# Changing a minibinder against a manganese catalase family protein

The target was a manganese catalase family protein from Eubacteriales, possibly a single domain of it. Its binding site combined a largely hydrophobic helical surface with a neighboring stretch of strands and loops rich in aromatic side chains.

Target sequence: METSSLLQKLDKTPFPEFETEGVNLTYAREMLDNMGGIVSEMSAVALYFYNHLITHDQQEIAEIFEVISIEEMRHLEVFGELALDLGEDPKLLGVYRHAKYWWSPSYNKYPIRLNALLRNAADGERAAIAKYTRQYESITDKGVRIALERIIEDEKRHLEIFELLYRKYVTPTQS

Starting minibinder, 79 residues: RRRRDFDFDELQALFDAIQNGDFNRSIFPALIQMMQEAAGRNPFFDDDDDDGDDDDDDDDQLMEQAQAIMFELMREFIR

Modelled complex:
């Protein structure tokens, strides 16, 4: 099986070391919501693993969703470590209006047509980039900022890959 | 036992198998389905009657065990 050249766009370097600056429950809850909220790493993991499974007949796309789903699992772990260090129990919980809710697979749509699933994945990456960028701009904890910076760059690379897949498989490049 | 023993022994065996590297990838959709069942009735179904005699307490225990298994599975995928 040939490995897709698009995967070369991923940053494979080790995650940077990060250390929080002490307990901060406001920041901890933001990290929890990054784990299990509507726009969250668990939502991405579930969606991309599903997309990997249903695209098995298109080897390049299936491989890309598999690899990217594993990167989102790494992001989930990082946000869990941050939530714990900042003072929250790192369960798959979203936070809405000061209450916590279990993450649900129903937070995602799961389109099965190729154009829709690629567009949906790209839209999810845009939402994550916007959410994490707002956090990066408002959070002052240096360890959290280091982690967010790397995760935001990873998500931007994911978005680029999904956009390239869309152009390659959904829109005719010869026309 | 006072609590409903909903698949708990099977979940413990699955957790142990994952820690020993004895798993297959089809576990992932099954875990997602278990999480949906445990969570999907009411975002507040874990209200404050937590004495262990109630299906809601068992659903939260099931969710926590399913999450622990999911985290172990993800650790194996990351490695």
């Amino acid at each position: 099986m040939e490995t897709s050249s698009l995967l070369q766009k991923l940053d494979k370097t080790p995650f940077p070391e990060f250390e929080t600056e002490g307990v901060n429950l406001t920041y901890a809850r933001e990290m929890l919501d990054n784990m299990g909220g509507i726009v969250s790493e668990m939502s991405a993991v579930a969606l991309y693993f599903y997309n990997h499974l249903i695209t098995h007949d298109q080897q390049e796309i299936a491989e890309i969703f598999e690899v990217i789903s594993i990167e989102e699992m790494r992001h989930l772990e990082v946000f869990g470590e941050l939530a714990l260090d900042l003072g929250e129990d790192p369960k798959l919980l979203g936070v809405y209006r000061h209450a916590k809710y279990w993450w649900s697979p129903s937070y995602n749509k799961y389109p099965i047509r190729l154009n829709a699933l690629l567009r949906n994945a790209a839209d999810g990456e845009r939402a994550a980039i916007a959410k994490y960028t707002r956090q990066y701009e408002s959070i002052t904890d240096k360890g959290v900022r280091i982690a967010l910076e790397r995760i935001i760059e990873d998500e931007k690379r994911h978005l680029e890959i999904f956009e390239l897949l869309y152009r390659k498989y959904v829109t005719p490049t010869q026309s | 036992r006072r609590r409903r023993d909903f698949d708990f022994d099977e979940l413990q065996a699955l957790f142990d198998a994952i820690q020993n590297g004895d798993f297959n990838r089809s576990i992932f959709p099954a875990l997602i389905q278990m999480m949906q069942e445990a969570a999907g009735r009411n975002p507040f179904f874990d209200d404050d009657d937590d004495d262990g005699d109630d299906d809601d307490d068992d659903d939260d225990q099931l969710m926590e065990q399913a999450q622990a298994i999911m985290f172990e599975l993800m650790r194996e995928f990351i490695r």

At the start, the binder's second helix lay against target Phe49 and Pro105, while its third ran from target Trp102 past Leu92 to Met42 and Met73. The loop between those helices touched target Tyr101. All structures and binding effects described here were computed rather than measured.

Mutant 1. Think of F28I as a large predicted downgrade to binding from the starting design. Phe28, in the binder's second helix, had rested against target Val45, Ala46 and Phe49; with isoleucine, the binder could not be placed reliably. A smaller, branched side chain probably could not fill in for the flat ring.

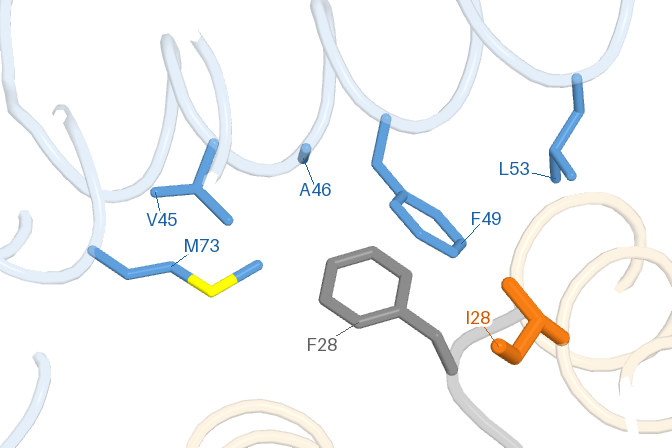
F28I near target Val45, Ala46 and Phe49, with the old side chain gray, the new one orange and target residues blue. Here and below, any dashes link polar atoms that lie close in one sampled model; the text goes by what most predictions agree on, which may be fewer bonds.

Mutant 2. Put simply, I32F/R75K/I78W was predicted to make the binder stick much less tightly than the starting design. Binder Ile32 had touched target Trp103 and Pro105, binder Ile78 had met target Met73, and binder Arg75 had no consistent partner. No dependable complex emerged. The new rings may have crowded the interface, but the three changes were not separated.

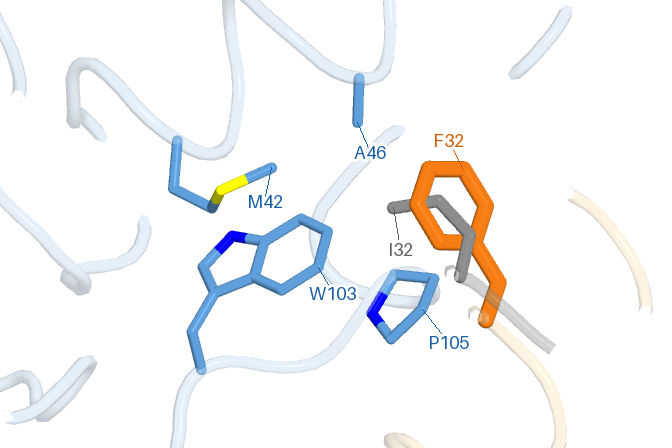
I32F near target Ala46, Trp103 and Pro105.

Mutant 3. Once M70Q was made, the modelled grip was far looser than the starting design's. Met70, in the binder's third helix, had lain against target Met42, and the mutant had no clear docking position. Glutamine is similar in length, so its polar amide was the likely problem on this oily patch.

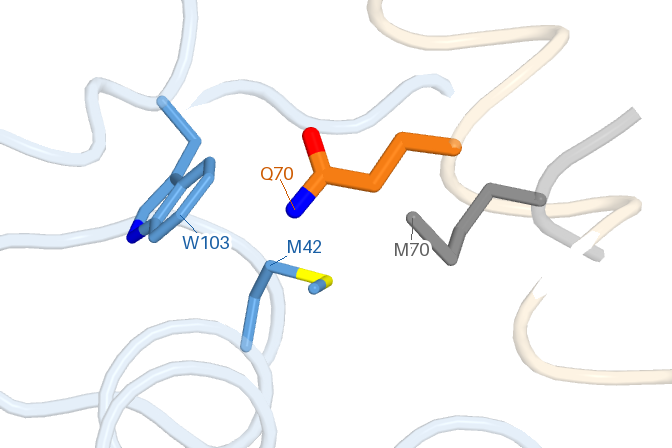
M70Q beside target Met42 and Trp103.

Mutant 4. Incorporating R25Y sharply reduced predicted affinity relative to the start. Arg25, in the binder's second helix, had leaned on target Phe49, hydrogen-bonded to His52 and formed a salt bridge with Glu66. Tyrosine cannot supply the positive charge, which may be why no convincing bound structure appeared.

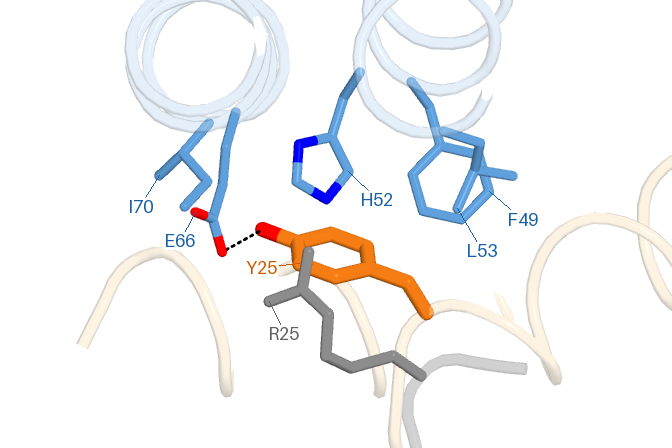
R25Y near target Phe49, His52 and Glu66.

Mutant 5. Think of M74R as a major step down from the start in predicted binding. Met74, in the binder's third helix, had nestled among target Met42, Met73 and Leu76. Arginine left the binder's placement uncertain, plausibly because burying a charge among hydrophobic neighbors is costly.

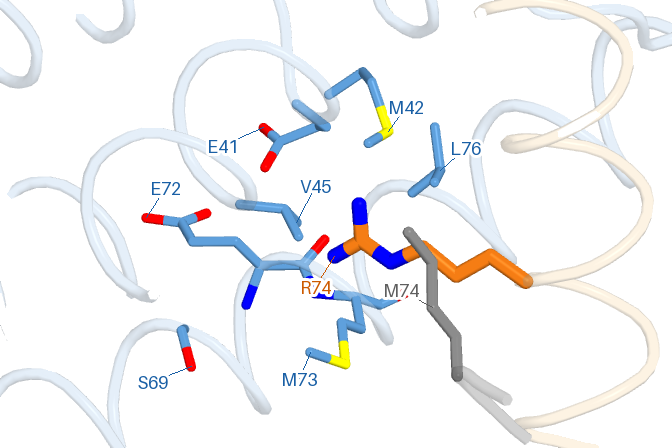
M74R among target Met42, Met73 and Leu76.

Mutant 6. In short, Q36W/M74S/R75S was expected to stick far less tightly than the starting design. Binder Gln36 had touched target Pro105 and hydrogen-bonded to Ser106, while binder Arg75 lacked a regular contact. Disturbing that bond or shrinking binder Met74 to a polar serine could each have hurt, but there was no trustworthy structure to inspect.

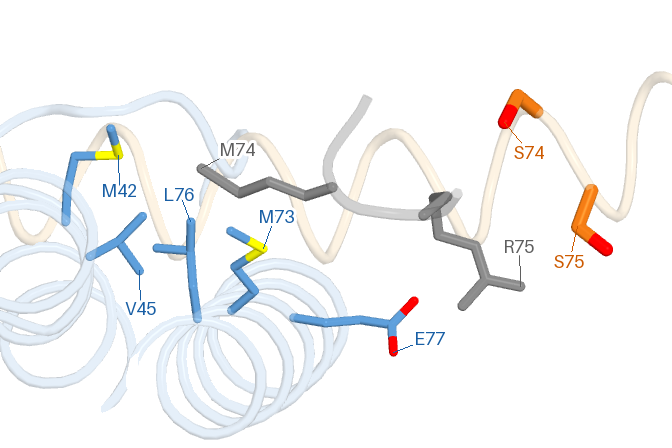
M74S and R75S near target Met42, Met73, Leu76 and Glu77.

Mutant 7. Once P43R/D60Y/M74I was made, the predicted grip was looser than that of the start, which remained the best design so far. Binder Arg43 lost proline's contact with target Tyr101, and binder Tyr60 lay against target Trp102 instead of hydrogen-bonding to it. Binder Ile74 reached target Met73 but no longer Met42 or Leu76. New contacts, including binder Phe45 with target Leu93 and Lys100, apparently did not compensate.

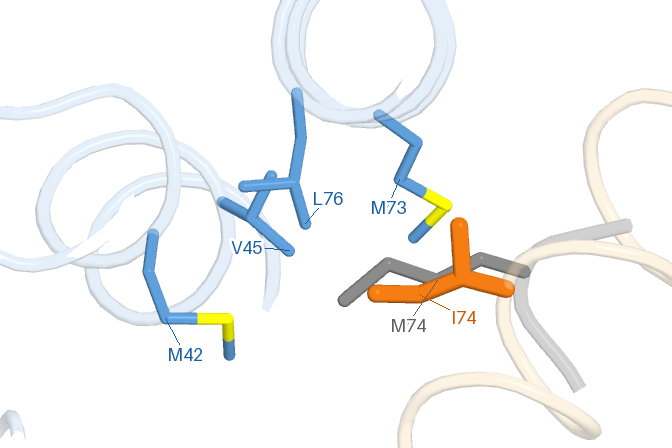
M74I among target Met42, Met73 and Leu76.

Mutant 8. Incorporating R25K boosted predicted affinity over the start. Binder Lys25 kept arginine's interactions with target Phe49, His52 and Glu66, and also reached Leu53. Unlike tyrosine, lysine offers a positive charge on a flexible hydrocarbon stem, which probably suited this mixed surface. This became the best design so far, and R25K was carried forward.

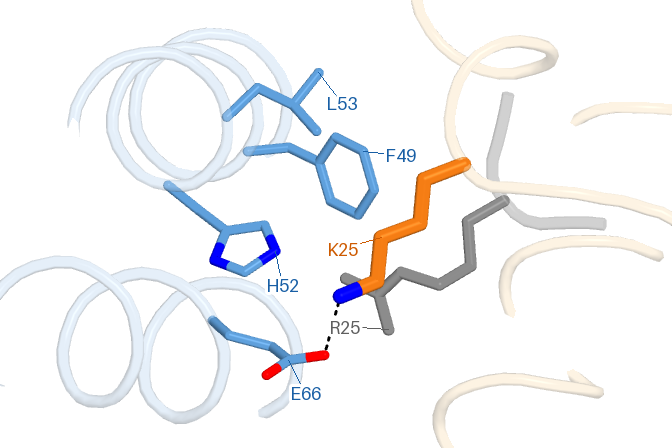
R25K near target Phe49, His52, Leu53 and Glu66.

Mutant 9. Think of M74R, now added to the R25K design, as another large downgrade to predicted binding. Here binder Met74 had touched target Val45 as well as Met42, Met73 and Leu76. Again no reliable complex resulted, reinforcing the inference that this pocket disfavored a charge.

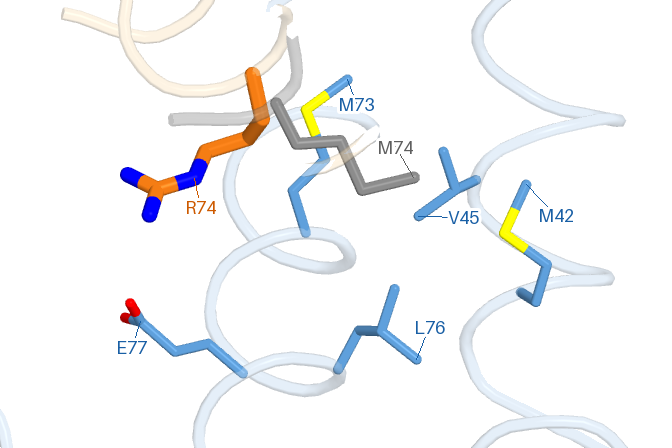
M74R near target Met42, Val45, Met73 and Leu76.

Mutant 10. Put simply, F44Q was predicted to leave the binder sticking about as before, and it was not kept. In the binder's loop, Gln44 still touched target Tyr101, suggesting that the phenylalanine ring was dispensable. Binder Pro43 gained a backbone hydrogen bond with target Trp102, while binder Gln67 lost contact with that tryptophan.

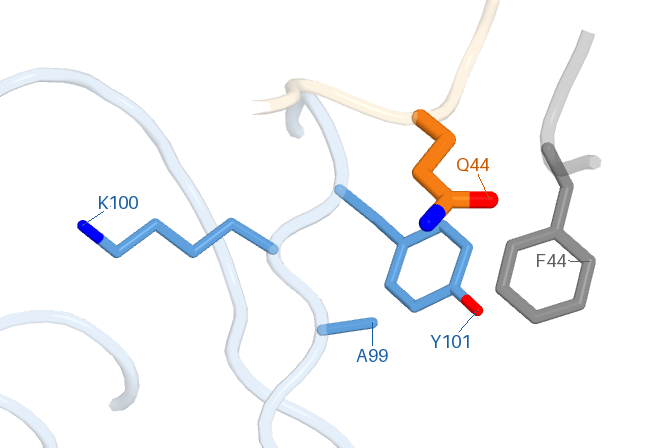
F44Q beside target Lys100 and Tyr101.

Mutant 11. Once I32A/Q36G/F71Y was made, the computed grip was much looser than the R25K design's, with no settled binding position. The first two changes trimmed side chains that had covered target Trp103 and Pro105, and glycine also tends to destabilize helices. The third added a hydroxyl to the ring facing target Leu92. Any of these could have contributed.

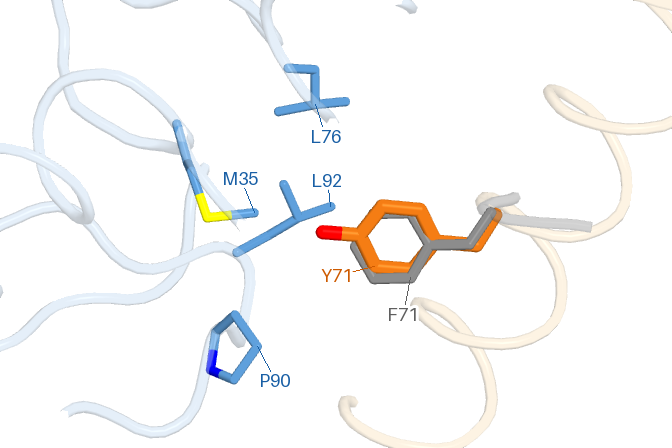
F71Y near target Leu76, Pro90 and Leu92.

Mutant 12. Incorporating F44L/D60N/F77V into the R25K design greatly reduced predicted affinity. Binder Leu44 still touched target Tyr101, and binder Asn60 kept the hydrogen bond to target Trp102, though not the packing. Binder Val77 retained target Ile70 and Met73 but fell short of Phe49. Salt bridges to target Glu66 and Lys91 also vanished, so the cost may have been spread across the interface.

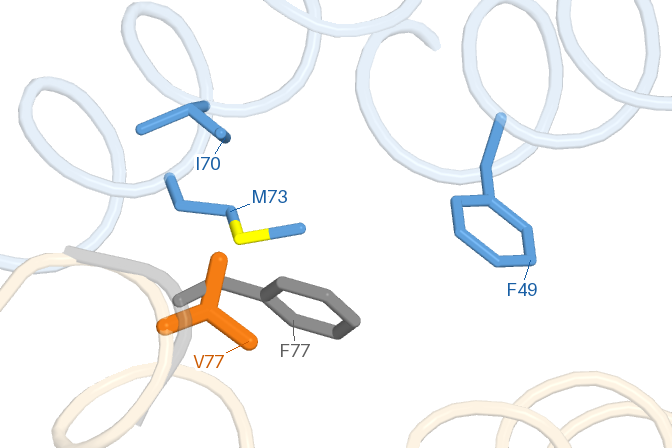
F77V near target Phe49, Ile70 and Met73.

Mutant 13. Think of F28L/F71W/I78V as a steep drop in predicted binding from the R25K design. It shrank the side chain against target Val45, Ala46 and Phe49, enlarged the one against Leu92, and shortened the one against Met73 and Arg74. The binder could not be docked convincingly. All three stayed hydrophobic, which suggests that shape mattered too.

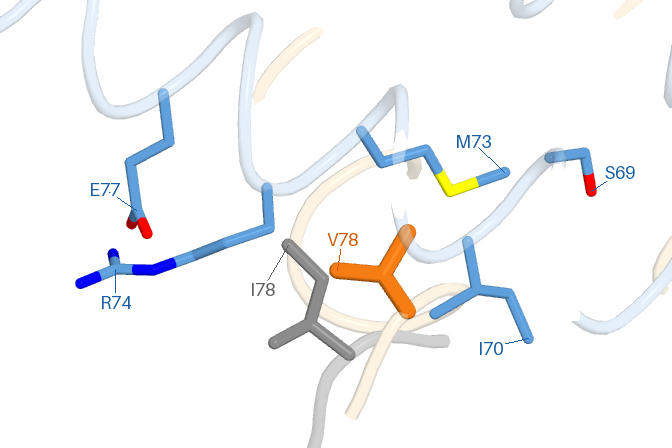
I78V near target Ile70, Met73 and Arg74.

Mutant 14. Put simply, F71V was expected to make the R25K design stick far less tightly. Phe71, in the binder's third helix, had pressed against target Leu92, and the mutant gave no well-defined complex. Valine's shorter reach and poorer fit to helices are both plausible reasons.

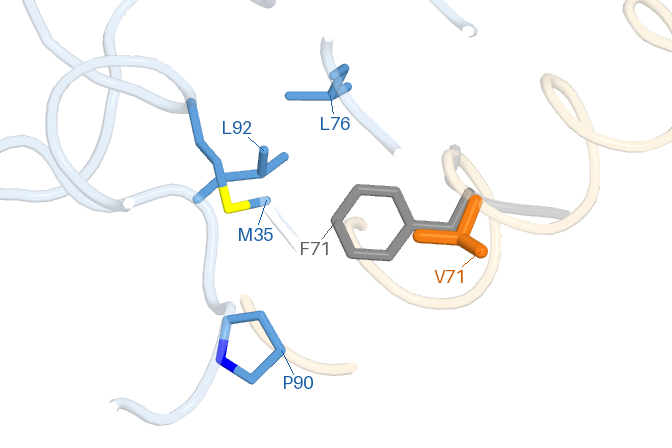
F71V near target Met35, Leu76, Pro90 and Leu92.

Mutant 15. Once D60Q was made, the modelled grip roughly matched the R25K design's, and the change was dropped. Binder Gln60 still lay against target Trp102 but lost the hydrogen bond. The binder's loop let go of target Tyr101 and gained backbone hydrogen bonds with Lys100 and Trp102, perhaps balancing the losses.

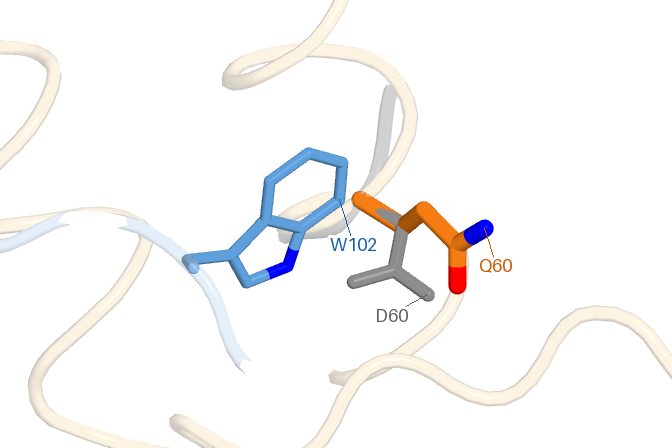
D60Q beside target Trp102.

Mutant 16. Incorporating N42F reduced predicted affinity, leaving R25K the best design so far. Both asparagine and phenylalanine at this binder loop position only grazed target Trp102. Contacts elsewhere shifted just as they had with the neutral F44Q, so they did not explain the decline.

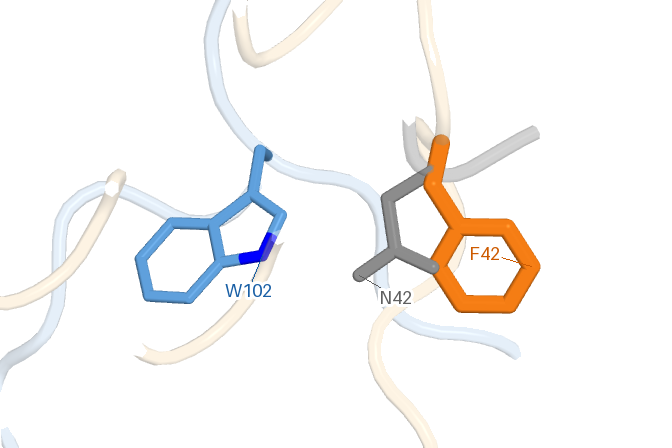
N42F near target Trp102.

Mutant 17. Think of P29A/I32L/I78M as a predicted upgrade to binding over the R25K design. Binder Leu32 kept target Trp103 and Pro105 while adding Ala46 and Phe49, and binder Met78 added target Ile70 to Met73 and Arg74. Binder Ala29 touched target Phe49, whereas proline had touched Leu53. That target leucine now met binder Leu14, Ala17 and Ile18, in and just after the first helix. Meanwhile, binder Phe28 lost target Ala46, and binder Phe77 lost target Phe49. Broader hydrophobic coverage and a helix freed of proline may have helped, though no change was tested alone. All three were carried forward.

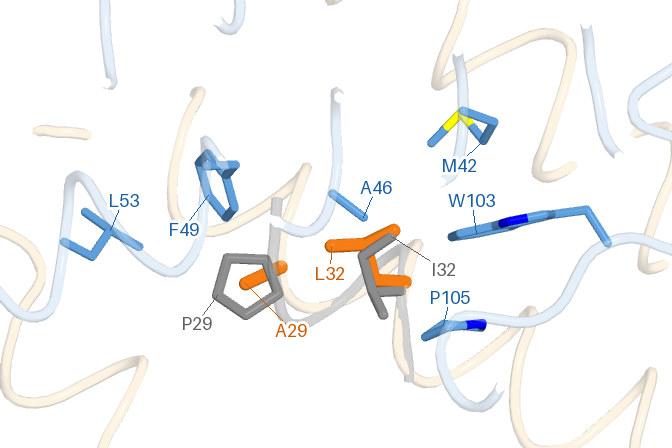
I32L and P29A near target Ala46, Phe49, Leu53, Trp103 and Pro105.

Mutant 18. In short, D54E was predicted to stick about as tightly as the best design so far, and it was not kept. Neither acid at this binder loop position held a lasting target contact. A salt bridge appeared between binder Arg75 and target Glu77, without evident benefit.

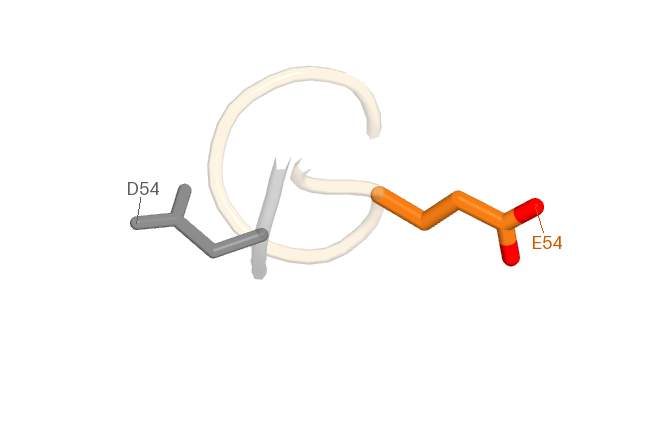
D54E, with no target residue close enough to be drawn.

The best design overall was mutant 17, carrying R25K/P29A/I32L/I78M. Its predicted binding was far better than the start's, and its interface was modelled with confidence.

Final sequence: RRRRDFDFDELQALFDAIQNGDFNKSIFAALLQMMQEAAGRNPFFDDDDDDGDDDDDDDDQLMEQAQAIMFELMREFMR

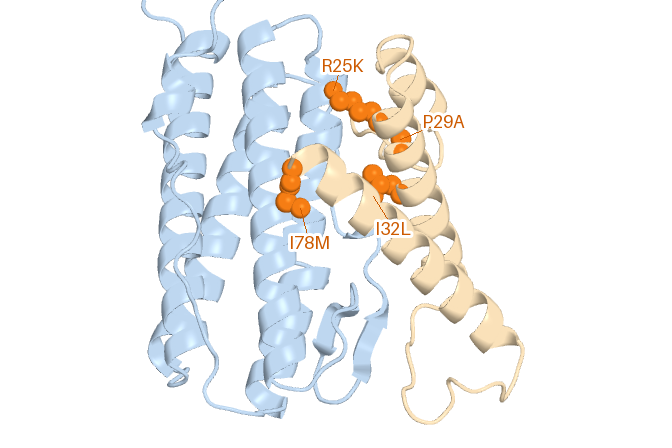
The final complex, with the target pale blue, the binder pale orange and side chains that differ from the start as orange spheres.

For this target, the predictions favored closely fitted hydrophobic side chains on the binder's second and third helices. Single changes pointed to binder Phe28 against target Val45 and Phe49, binder Phe71 against target Leu92, and binder Met70 and Met74 around target Met42. At binder position 25, they favored a positive side chain within reach of target Glu66, with lysine ahead of arginine. Binder Ala29, Leu32 and Met78 were favored as a set, and binder Phe77 looked worth keeping, although it was only changed alongside others.

The binder tolerated glutamine at 44 or 60 and glutamate at 54, without predicted gain. The predictions argued against small branched replacements for the rings at 28 and 71, a polar amide at 70, a positive charge at 74, tyrosine at 25 and phenylalanine at 42.